# Editing an antibody Fv against a deaminase immunity protein

The starting design is an antibody Fv modelled against the double-stranded DNA deaminase immunity protein of *Burkholderia cenocepacia*.

Target sequence: MYADDFDGEIEIDEVDSLVEFLSRRPAFDANNFVLTFEESGFPQLNIFAKNDIAVVYYMDIGENFVSKGNSASGGTEKFYENKLGGEVDLSKDCVVSKEQMIEAAKQFFATKQRPEQLTWSEL

Starting design: VH: QITLKESGPTLVKPTQTLTLTCTVSGFPLMLYLMNWIRQPPGKALEWLGVIFVFGSTYYNAAFMSRLTITKDNSKNQVVLTMNNMDPVDTATYYCARSRRPLRVSPFDYWGQGTLVTVSS VL: DIQMTQSPSSLSASVGDRVTITCKASQDIYNKLAWYQQKPGKAPKLLIYDASTRATGVPDRFSGSGYGTDFTFTISSLQPEDIATYFCQQYYDYPTTFGQGTKLEIK

Predicted complex (target, then binder):
């Protein structure tokens, strides 16, 4: 599986390496991960992580989904798209735990399909 | 059949604001970074800035005080705005795509370019 | 900023000649260098990336080599359609920067 983050791309061939990679926070206590099996880049997981929270996108040509968390308090949470300080404000309604994000990534690694362990909103 | 096309050509007067629209087709704008580059007559190419997949921007420090890049994924458009134009800003302006910096970082597809002339 | 110094600035050669163009980076850029062809009135076209990898559909007569600071672009046997300006780009660090170009002409 092809993967990248703030610091580079790697190829991930086992789940333990995936979990270790997803724990990296190179800047701003944050990261942005892209996980895909395809050179085209689709389908992919696009993951914003900051400390112990995340927002997960499943992106395919013509079909895009974002994680749905349990909170309905409104407002936004700040994430970072790159190590250059590129801020992205995302709805708190989309925020999931780091543990939920890791389990979703593991399911994507195993199945190559949109993880069913998350609730999704279609975009 | 990947295409990128800049609006124009454009004639502006000194101090006016330039607005250029790059319209793309044949690829999903959400996967790629979009760049603006210019080439003054007889001079080297100059990178102006980039907009990332989720809309964050990074600008060349030489231009950052007067440069704004935005996009609209639903319209397949990337927009360059450059304030306070001067005759030295006369150039051909290009939009170009790049992948995320970690797989292939050079500009694999460019627009045809648009001439911007700044004169009184 | 990383400065790219390209040489020569212009070159005249005959069909069938071997053509060599160089770029020098002001600091180590590893292999993060691309070569472009720009024909008059046309958009630049990517020929070589990561110093030595040909882009899809690029003829075998185009090649690149180098690592670190010194890079070379070669056309093994010049064709009439190769009349263009050629330039390098470093994409190791922001701002990405370009060589000033080499105008290639046929005698």
């Amino acid at each position: 599986m092809y993967a990248d983050d703030f610091d580079g791309e790697i190829e991930i061939d086992e789940v333990d390496s995936l979990v270790e990679f997803l724990s990296r926070r190179p800047a701003f206590d944050a990261n942005n991960f892209v996980l895909t099996f395809e050179e085209s880049g689709f389908p992919q997981l696009n993951i914003f992580a900051k400390n112990d929270i995340a927002v997960v996108y499943y992106m395919d040509i013509g079909e895009n989904f974002v994680s749905k968390g349990n909170s309905a308090s409104g407002g936004t949470e700040k994430f970072y798209e790159n190590k250059l300080g590129g801020e992205v404000d995302l709805s708190k309604d989309c925020v999931v735990s780091k543990e939920q994000m890791i389990e979703a990534a593991k399911q994507f690694f195993a199945t190559k399909q949109r993880p069913e362990q998350l609730t999704w909103s279609e975009l | 059949q990947i295409t990128l096309k800049e609006s124009g050509p454009t004639l502006v007067k000194p101090t006016q604001t330039l607005t250029l629209t790059c319209t793309v087709s044949g690829f999903p704008l959400m996967l790629y970074l979009m760049n603006w580059i210019r080439q003054p007559p007889g001079k080297a190419l100059e990178w102006l800035g980039v907009i990332f997949v989720f809309g964050s921007t990074y600008y060349n420090a030489a231009f950052m005080s007067r440069l704004t890049i935005t996009k609209d994924n639903s319209k397949n458009q990337v927009v360059l705005t450059m304030n306070n134009m001067d005759p030295v800003d006369t150039a051909t302006y290009y939009c170009a795509r790049s992948r995320r910096p970690l797989r292939v970082s050079p500009f694999d597809y460019w627009g045809q370019g648009t001439l911007v002339t700044v004169s009184s | 900023d990383i400065q790219m110094t390209q040489s020569p600035s212009s070159l005249s050669a005959s069909v069938g000649d071997r053509v060599t163009i160089t770029c020098k980076a002001s600091q180590d850029i590893y292999n993060k260098l691309a070569w472009y062809q720009q024909k008059p009135g046309k958009a630049p076209k990517l020929l070589i990336y990561d110093a030595s990898t040909r882009a899809t559909g690029v003829p075998d007569r185009f090649s690149g080599s180098g690592y670190g600071t010194d890079f070379t672009f070669t056309i093994s046997s010049l064709q009439p359609e190769d009349i263009a300006t050629y330039f390098c780009q470093q994409y190791y660090d922001y701002p990405t920067t370009f060589g000033q170009g080499t105008k290639l002409e046929i005698k």

Numbering is sequential along each chain, and binder residues are marked VH or VL. All structures and outcomes here come from computation, with no affinity measured.

CDR-H2 makes most of the starting interface. VH Phe54 lies against target strand residues Asn46, Phe48, Tyr57, Met59, Glu81 and Val88, while VH Val53, Phe54 and Ser56 form backbone hydrogen bonds with target Glu81. Around this patch, VH Tyr58 and VL Tyr94 meet target Leu84, VH Leu31 meets target Phe42, and VH Leu102 reaches target Asp4. Each design is compared with its parent, the best design so far.

## VH Phe54Tyr

This edit adds a hydroxyl to the ring lying against target Phe48, Tyr57 and Met59. It is probably unfavorable in the prediction, and the parent stays. The tyrosine hydrogen-bonds to target Asn46 but leaves Met59, and the pose shifts. This largely hydrophobic patch may not fit a hydroxyl without rearranging.

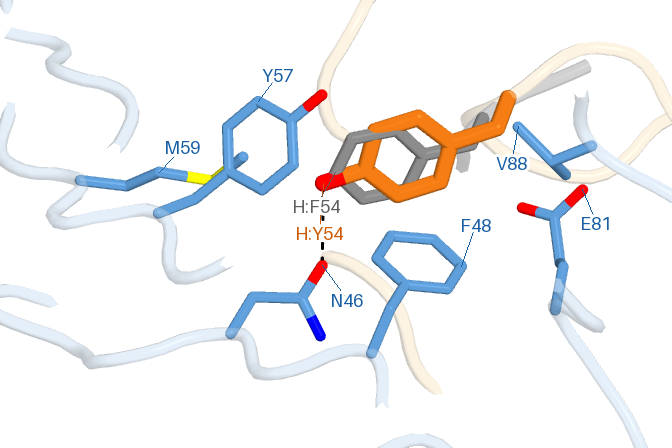
VH Phe54Tyr among target Asn46, Phe48, Tyr57 and Met59, with the old side chain gray, the new one orange and target residues blue. Only one of the repeated predictions is pictured each time, with dashes for its possible hydrogen bonds; some don't hold up in repeat predictions, and the text doesn't count them.

## VH Phe54Glu, Ser56Val and Arg100Lys

VH Phe54 covers the hydrophobic patch, VH Ser56 hydrogen-bonds to target Glu81 and Asn82, and VH Arg100 in CDR-H3 has no stable partner. The design comes out far behind in the prediction. No reliable pose emerges. Placing a carboxylate near target Glu81 and removing the serine hydroxyl are both plausible causes.

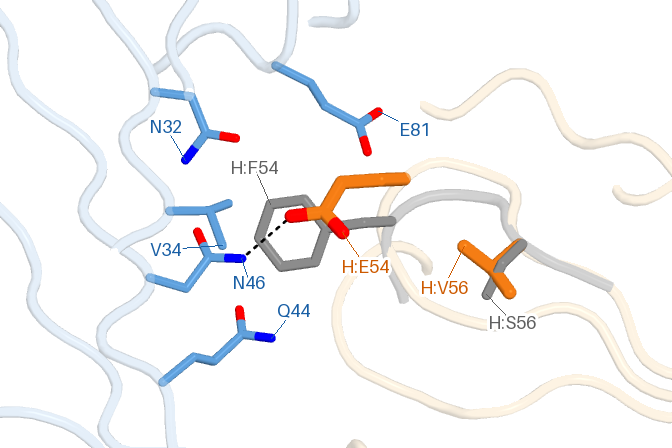
VH Phe54Glu and Ser56Val near target Gln44, Asn46 and Glu81, with the parent overlaid on the new pose.

## VH Met30Val

VH Met30 in CDR-H1 only grazes target Met59 and Asn64. Shortening it is predicted to be harmless, though the edit is not kept. Valine makes no lasting contact, suggesting that the methionine contributes little.

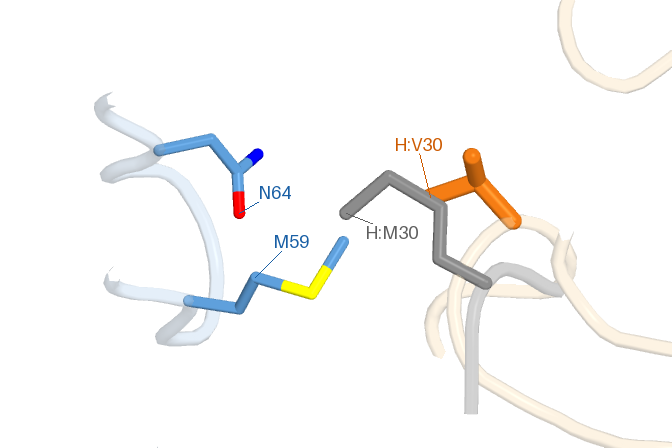
VH Met30Val beside target Met59 and Asn64.

## VH Arg100Tyr

An aromatic ring replaces the unengaged VH Arg100. The modelled interaction is about the same, and the parent stays. Tyrosine merely brushes target Glu9, apparently too lightly to matter.

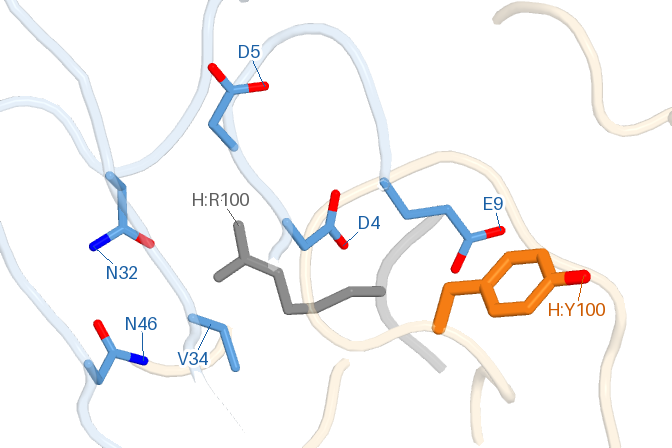
VH Arg100Tyr with target Asp4, Asp5 and Glu9.

## VH Arg100Asn and Pro101Leu

Neither original residue holds the target steadily. The pair is computed to be neutral and is not kept. VH Asn100 hydrogen-bonds to target Gln44 and VH Leu101 meets target Asp4 in a shifted pose, so added contacts alone do not guarantee a gain.

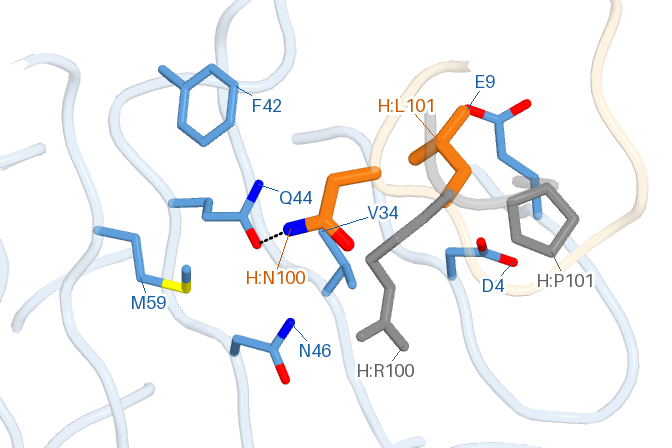
VH Arg100Asn and Pro101Leu near target Asp4 and Gln44, with the parent overlaid on the new pose.

## VH Met30Thr

A small polar residue replaces the methionine skimming target Met59 and Asn64. The design comes out level in the prediction, leaving the parent in place. Threonine skims the same residues, consistent with a tolerant edge position.

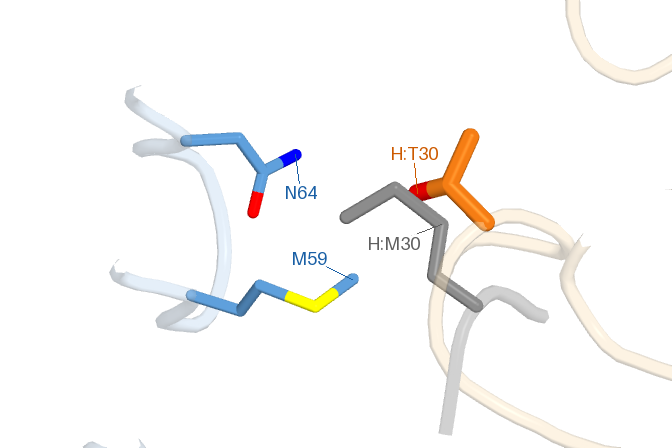
VH Met30Thr beside target Met59 and Asn64.

## VH Val53Thr and Arg99Lys

VH Val53 makes a backbone hydrogen bond to target Glu81, while VH Arg99 has no regular partner. Predicted binding is essentially unchanged, and neither edit is kept. Threonine preserves the bond, as expected for a backbone interaction, and lysine only grazes target Ser40.

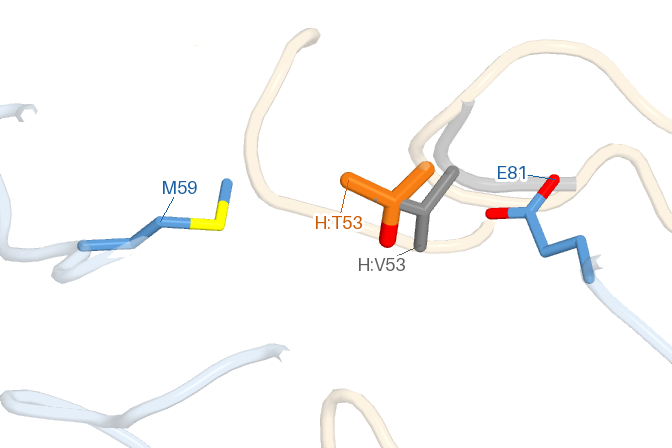
VH Val53Thr with target Met59 and Glu81.

## VH Arg99Thr

The unengaged VH Arg99 becomes smaller and uncharged. This is predicted to be slightly helpful, and the design becomes the parent. Threonine also lacks a stable partner, so the contacts do not explain the gain.

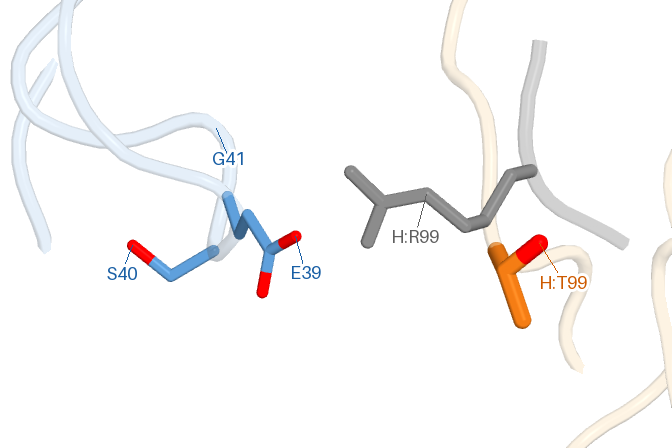
VH Arg99Thr near target Glu39, Ser40 and Gly41.

## VH Phe52Gly and Ser56Thr

VH Phe52 rests against target Glu81 and Asn82, the residues to which VH Ser56 hydrogen-bonds. The modelled interaction gets much weaker. Glycine scarcely reaches target Glu81, and threonine keeps a hydrogen bond to it but loses the backbone bond and the link to target Asn82. Removing the ring may loosen CDR-H2, although neither edit is tested alone.

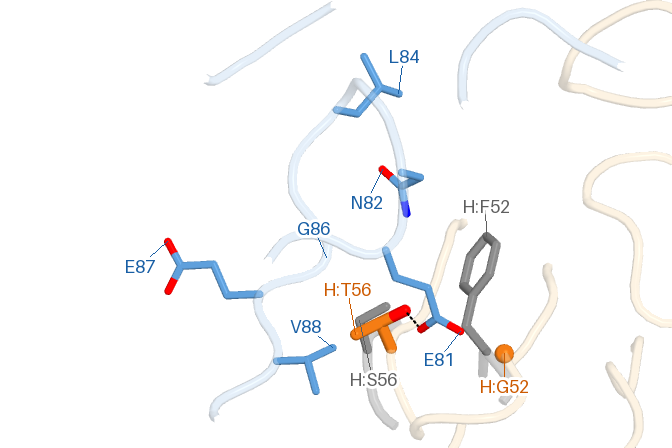
VH Phe52Gly and Ser56Thr with target Glu81, Asn82 and Gly86.

## VH Ser56Thr, Thr99Arg and Arg100Ser

In the parent, VH Ser56 bonds to target Glu81 and Asn82, VH Thr99 is unengaged, and VH Arg100 brushes target Glu9. This design is predicted to bind more weakly. Threonine retains the serine's hydrogen bonds, and the restored arginine forms a salt bridge with target Glu39. However, the pose shifts, and VH Phe52 and Phe54 lose some packing, which may outweigh the bridge.

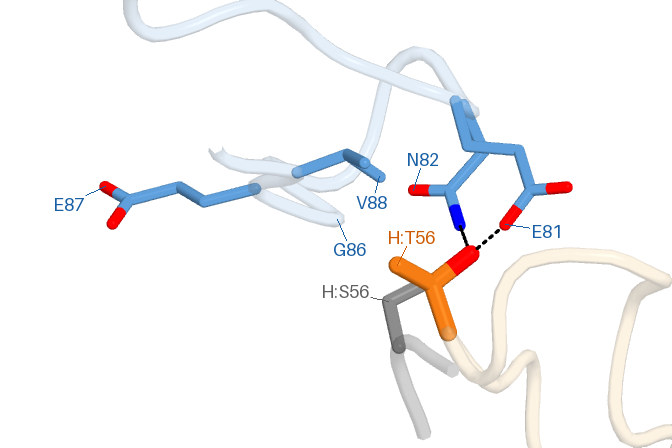
VH Ser56Thr with target Glu81, Asn82 and Gly86.

## VH Arg100Asn and Pro106Lys

VH Arg100 lightly touches target Glu9, and VH Pro106 has no lasting contact. The design comes out slightly ahead in the prediction, and both edits carry forward. Asparagine hydrogen-bonds to target Asp4, while lysine stays unengaged. A short amide may suit this acidic strand, though the lysine could also act through loop shape.

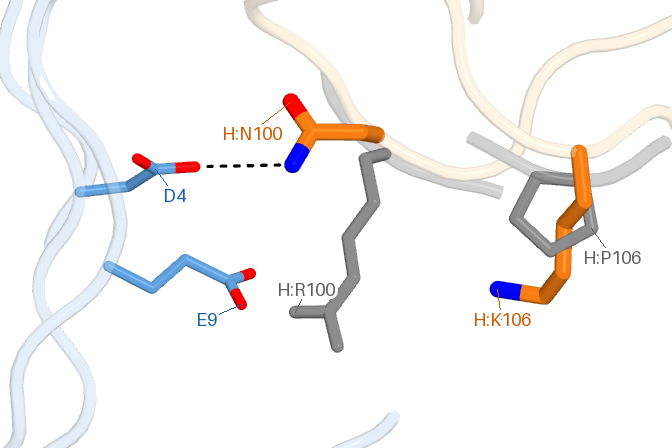
VH Arg100Asn and Pro106Lys with target Asp4 and Glu9.

## VH Ser98Glu, Thr99Val and Pro101Leu

Of these CDR-H3 residues, only VH Pro101 has a steady partner, target Val34. The combination is computed to be slightly favorable and becomes the parent. Leucine spreads across target Tyr2, Thr36 and Glu39, valine grazes target Ser40 and Gly41, and glutamate finds no partner. VH Asn100 switches to target Gln44, and VH Leu102 gains a backbone hydrogen bond to target Asp4. The larger leucine may seat the loop better, but its share is not isolated.

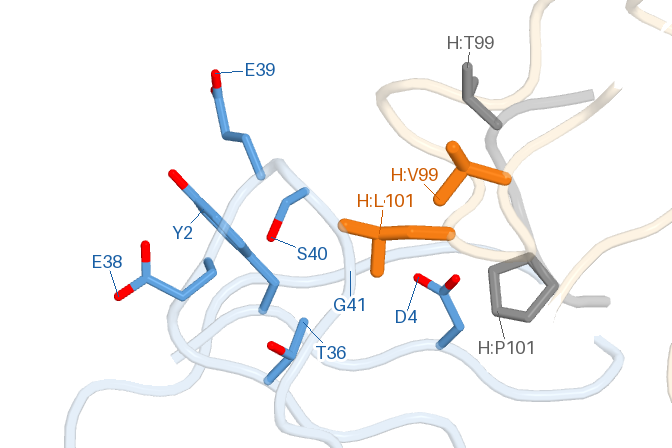
VH Pro101Leu and Thr99Val near target Tyr2, Thr36 and Glu39, with the parent overlaid on the new pose.

## VH Asn100Ser and VL Tyr30Asn

VH Asn100 hydrogen-bonds to target Gln44, whereas VL Tyr30 in CDR-L1 has no stable contact. The pair is predicted to be very harmful. Serine bonds to target Asp4 instead, and the VL asparagine remains unengaged. The pose shifts and CDR-H1 loses packing against target Phe42 and Ile61, suggesting a disturbance well beyond the edited sites.

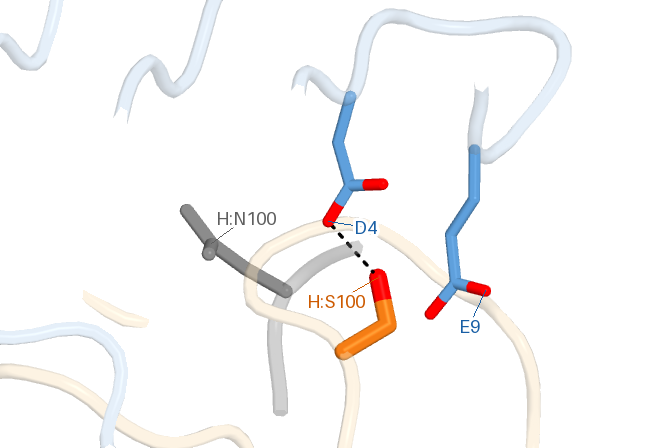
VH Asn100Ser near target Asp4 and Glu9, with the parent overlaid on the new pose.

## VL Asn31Ser and Tyr91Leu

These residues, in CDR-L1 and CDR-L3, make no consistent contact with the target. The modelled interaction gets stronger, and both edits are kept. Neither replacement engages the target, but VH Arg103 gains a salt bridge with target Glu39. The effect is probably indirect, perhaps through how VL supports CDR-H3.

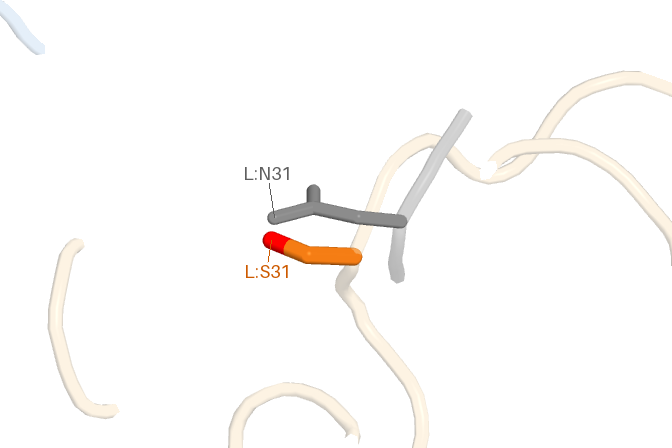
VL Asn31Ser, with no target residue close enough to draw.

## VH Phe54Leu, Ser56Asn and Leu102His

VH Phe54 covers the hydrophobic patch, VH Ser56 bonds to target Glu81 and Asn82, and VH Leu102 lies against target Asp4 and Gly8. The design is predicted to bind far more weakly. It has no dependable pose from which to read contacts. Altering both CDR-H2 and CDR-H3 probably removes too much support.

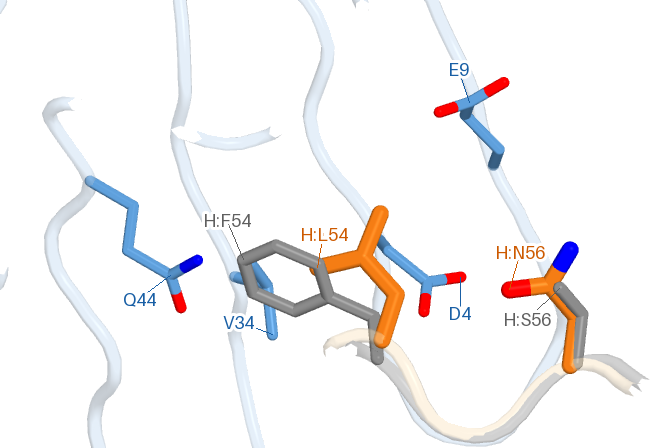
VH Phe54Leu and Ser56Asn with target Asp4, Glu9, Val34 and Gln44, with the parent overlaid on the new pose.

## VH Asn100Ser and Val104Gly

VH Asn100 bonds to target Gln44, and VH Val104 leans on target Glu39. These edits are computed to be unfavorable. Serine only brushes target Glu9, with which glycine forms a backbone hydrogen bond. VH Leu101 leaves target Tyr2, Thr36 and Glu39 for Asp4, suggesting a less well seated loop.

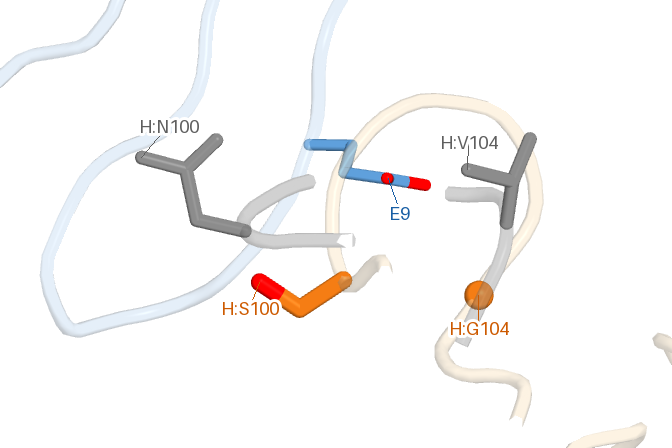
VH Asn100Ser and Val104Gly near target Glu9, with the parent overlaid on the new pose.

## VH Tyr58Ile

VH Tyr58 in CDR-H2 rests on target Leu84. The prediction hardly moves, and the parent stays. Isoleucine keeps that contact and also reaches target Asn82, so an aliphatic side chain seems sufficient here.

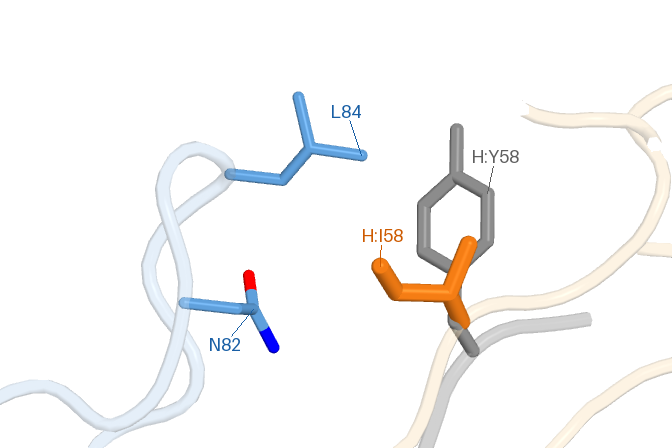
VH Tyr58Ile beside target Asn82 and Leu84.

## VH Lys106Arg and VL Tyr30Asn

Neither old residue has a steady target partner. The design comes out behind in the prediction. The replacements are also unengaged, yet VH Asn100 loses its bond to target Gln44 and CDR-H1 loses some packing. An indirect change in loop position is plausible, but direct contacts offer no explanation.

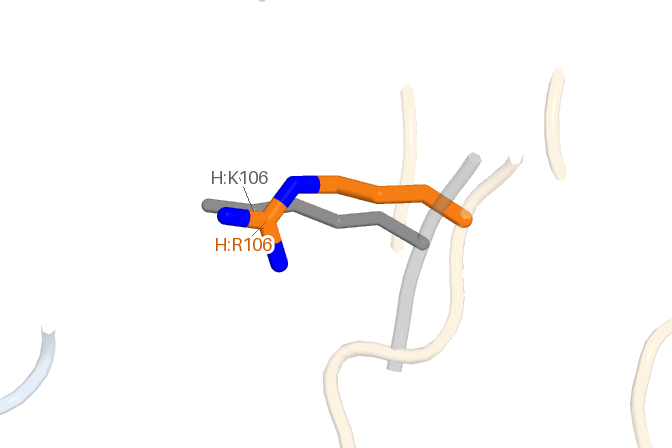
VH Lys106Arg, with no target residue close enough to draw.

## The resulting design

The best design is the one produced by VL Asn31Ser and Tyr91Leu. Relative to the start, it also carries VH Ser98Glu, Arg99Val, Arg100Asn, Pro101Leu and Pro106Lys. It comes out far ahead of the start in the prediction, with a confidently modelled interface.

Final design: VH: QITLKESGPTLVKPTQTLTLTCTVSGFPLMLYLMNWIRQPPGKALEWLGVIFVFGSTYYNAAFMSRLTITKDNSKNQVVLTMNNMDPVDTATYYCAREVNLLRVSKFDYWGQGTLVTVSS VL: DIQMTQSPSSLSASVGDRVTITCKASQDIYSKLAWYQQKPGKAPKLLIYDASTRATGVPDRFSGSGYGTDFTFTISSLQPEDIATYFCQQLYDYPTTFGQGTKLEIK

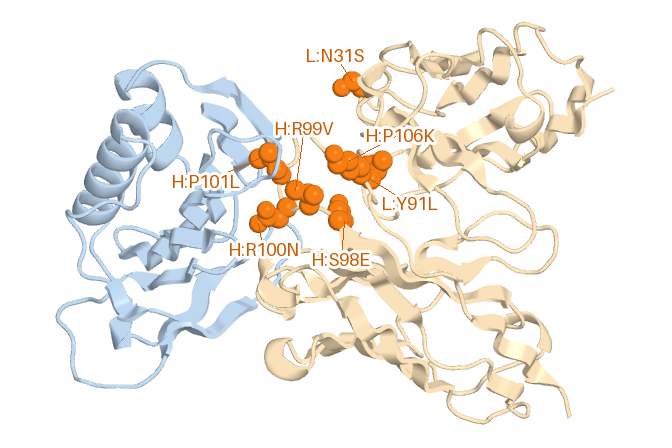
The final complex, with the target pale blue, the binder pale orange and side chains that differ from the start as orange spheres.

## What this target wants

The predictions favor an intact CDR-H2: VH Phe54 on the hydrophobic patch around target Phe48, Tyr57 and Met59, with aromatic VH Phe52 and small, hydrogen-bonding VH Ser56 at target Glu81 and Asn82. VH positions 30, 53 and 58 tolerate the replacements tried.

In CDR-H3, they favor a short amide at VH 100 facing target Gln44, aliphatic side chains at VH 101, 102 and 104, and VH Arg103 paired with target Glu39. VL Lys32 supplies another positive charge, opposite target Glu9. Much of this is inferred from combined edits and the final contacts.

The predictions argue against replacing VH Phe54, and against the combinations that alter VH Ser56, put serine at VH 100, introduce glycine at VH 52 or 104, or include VL Tyr30Asn. They also favor care with residues that make no direct contact, since edits there move predicted binding in both directions.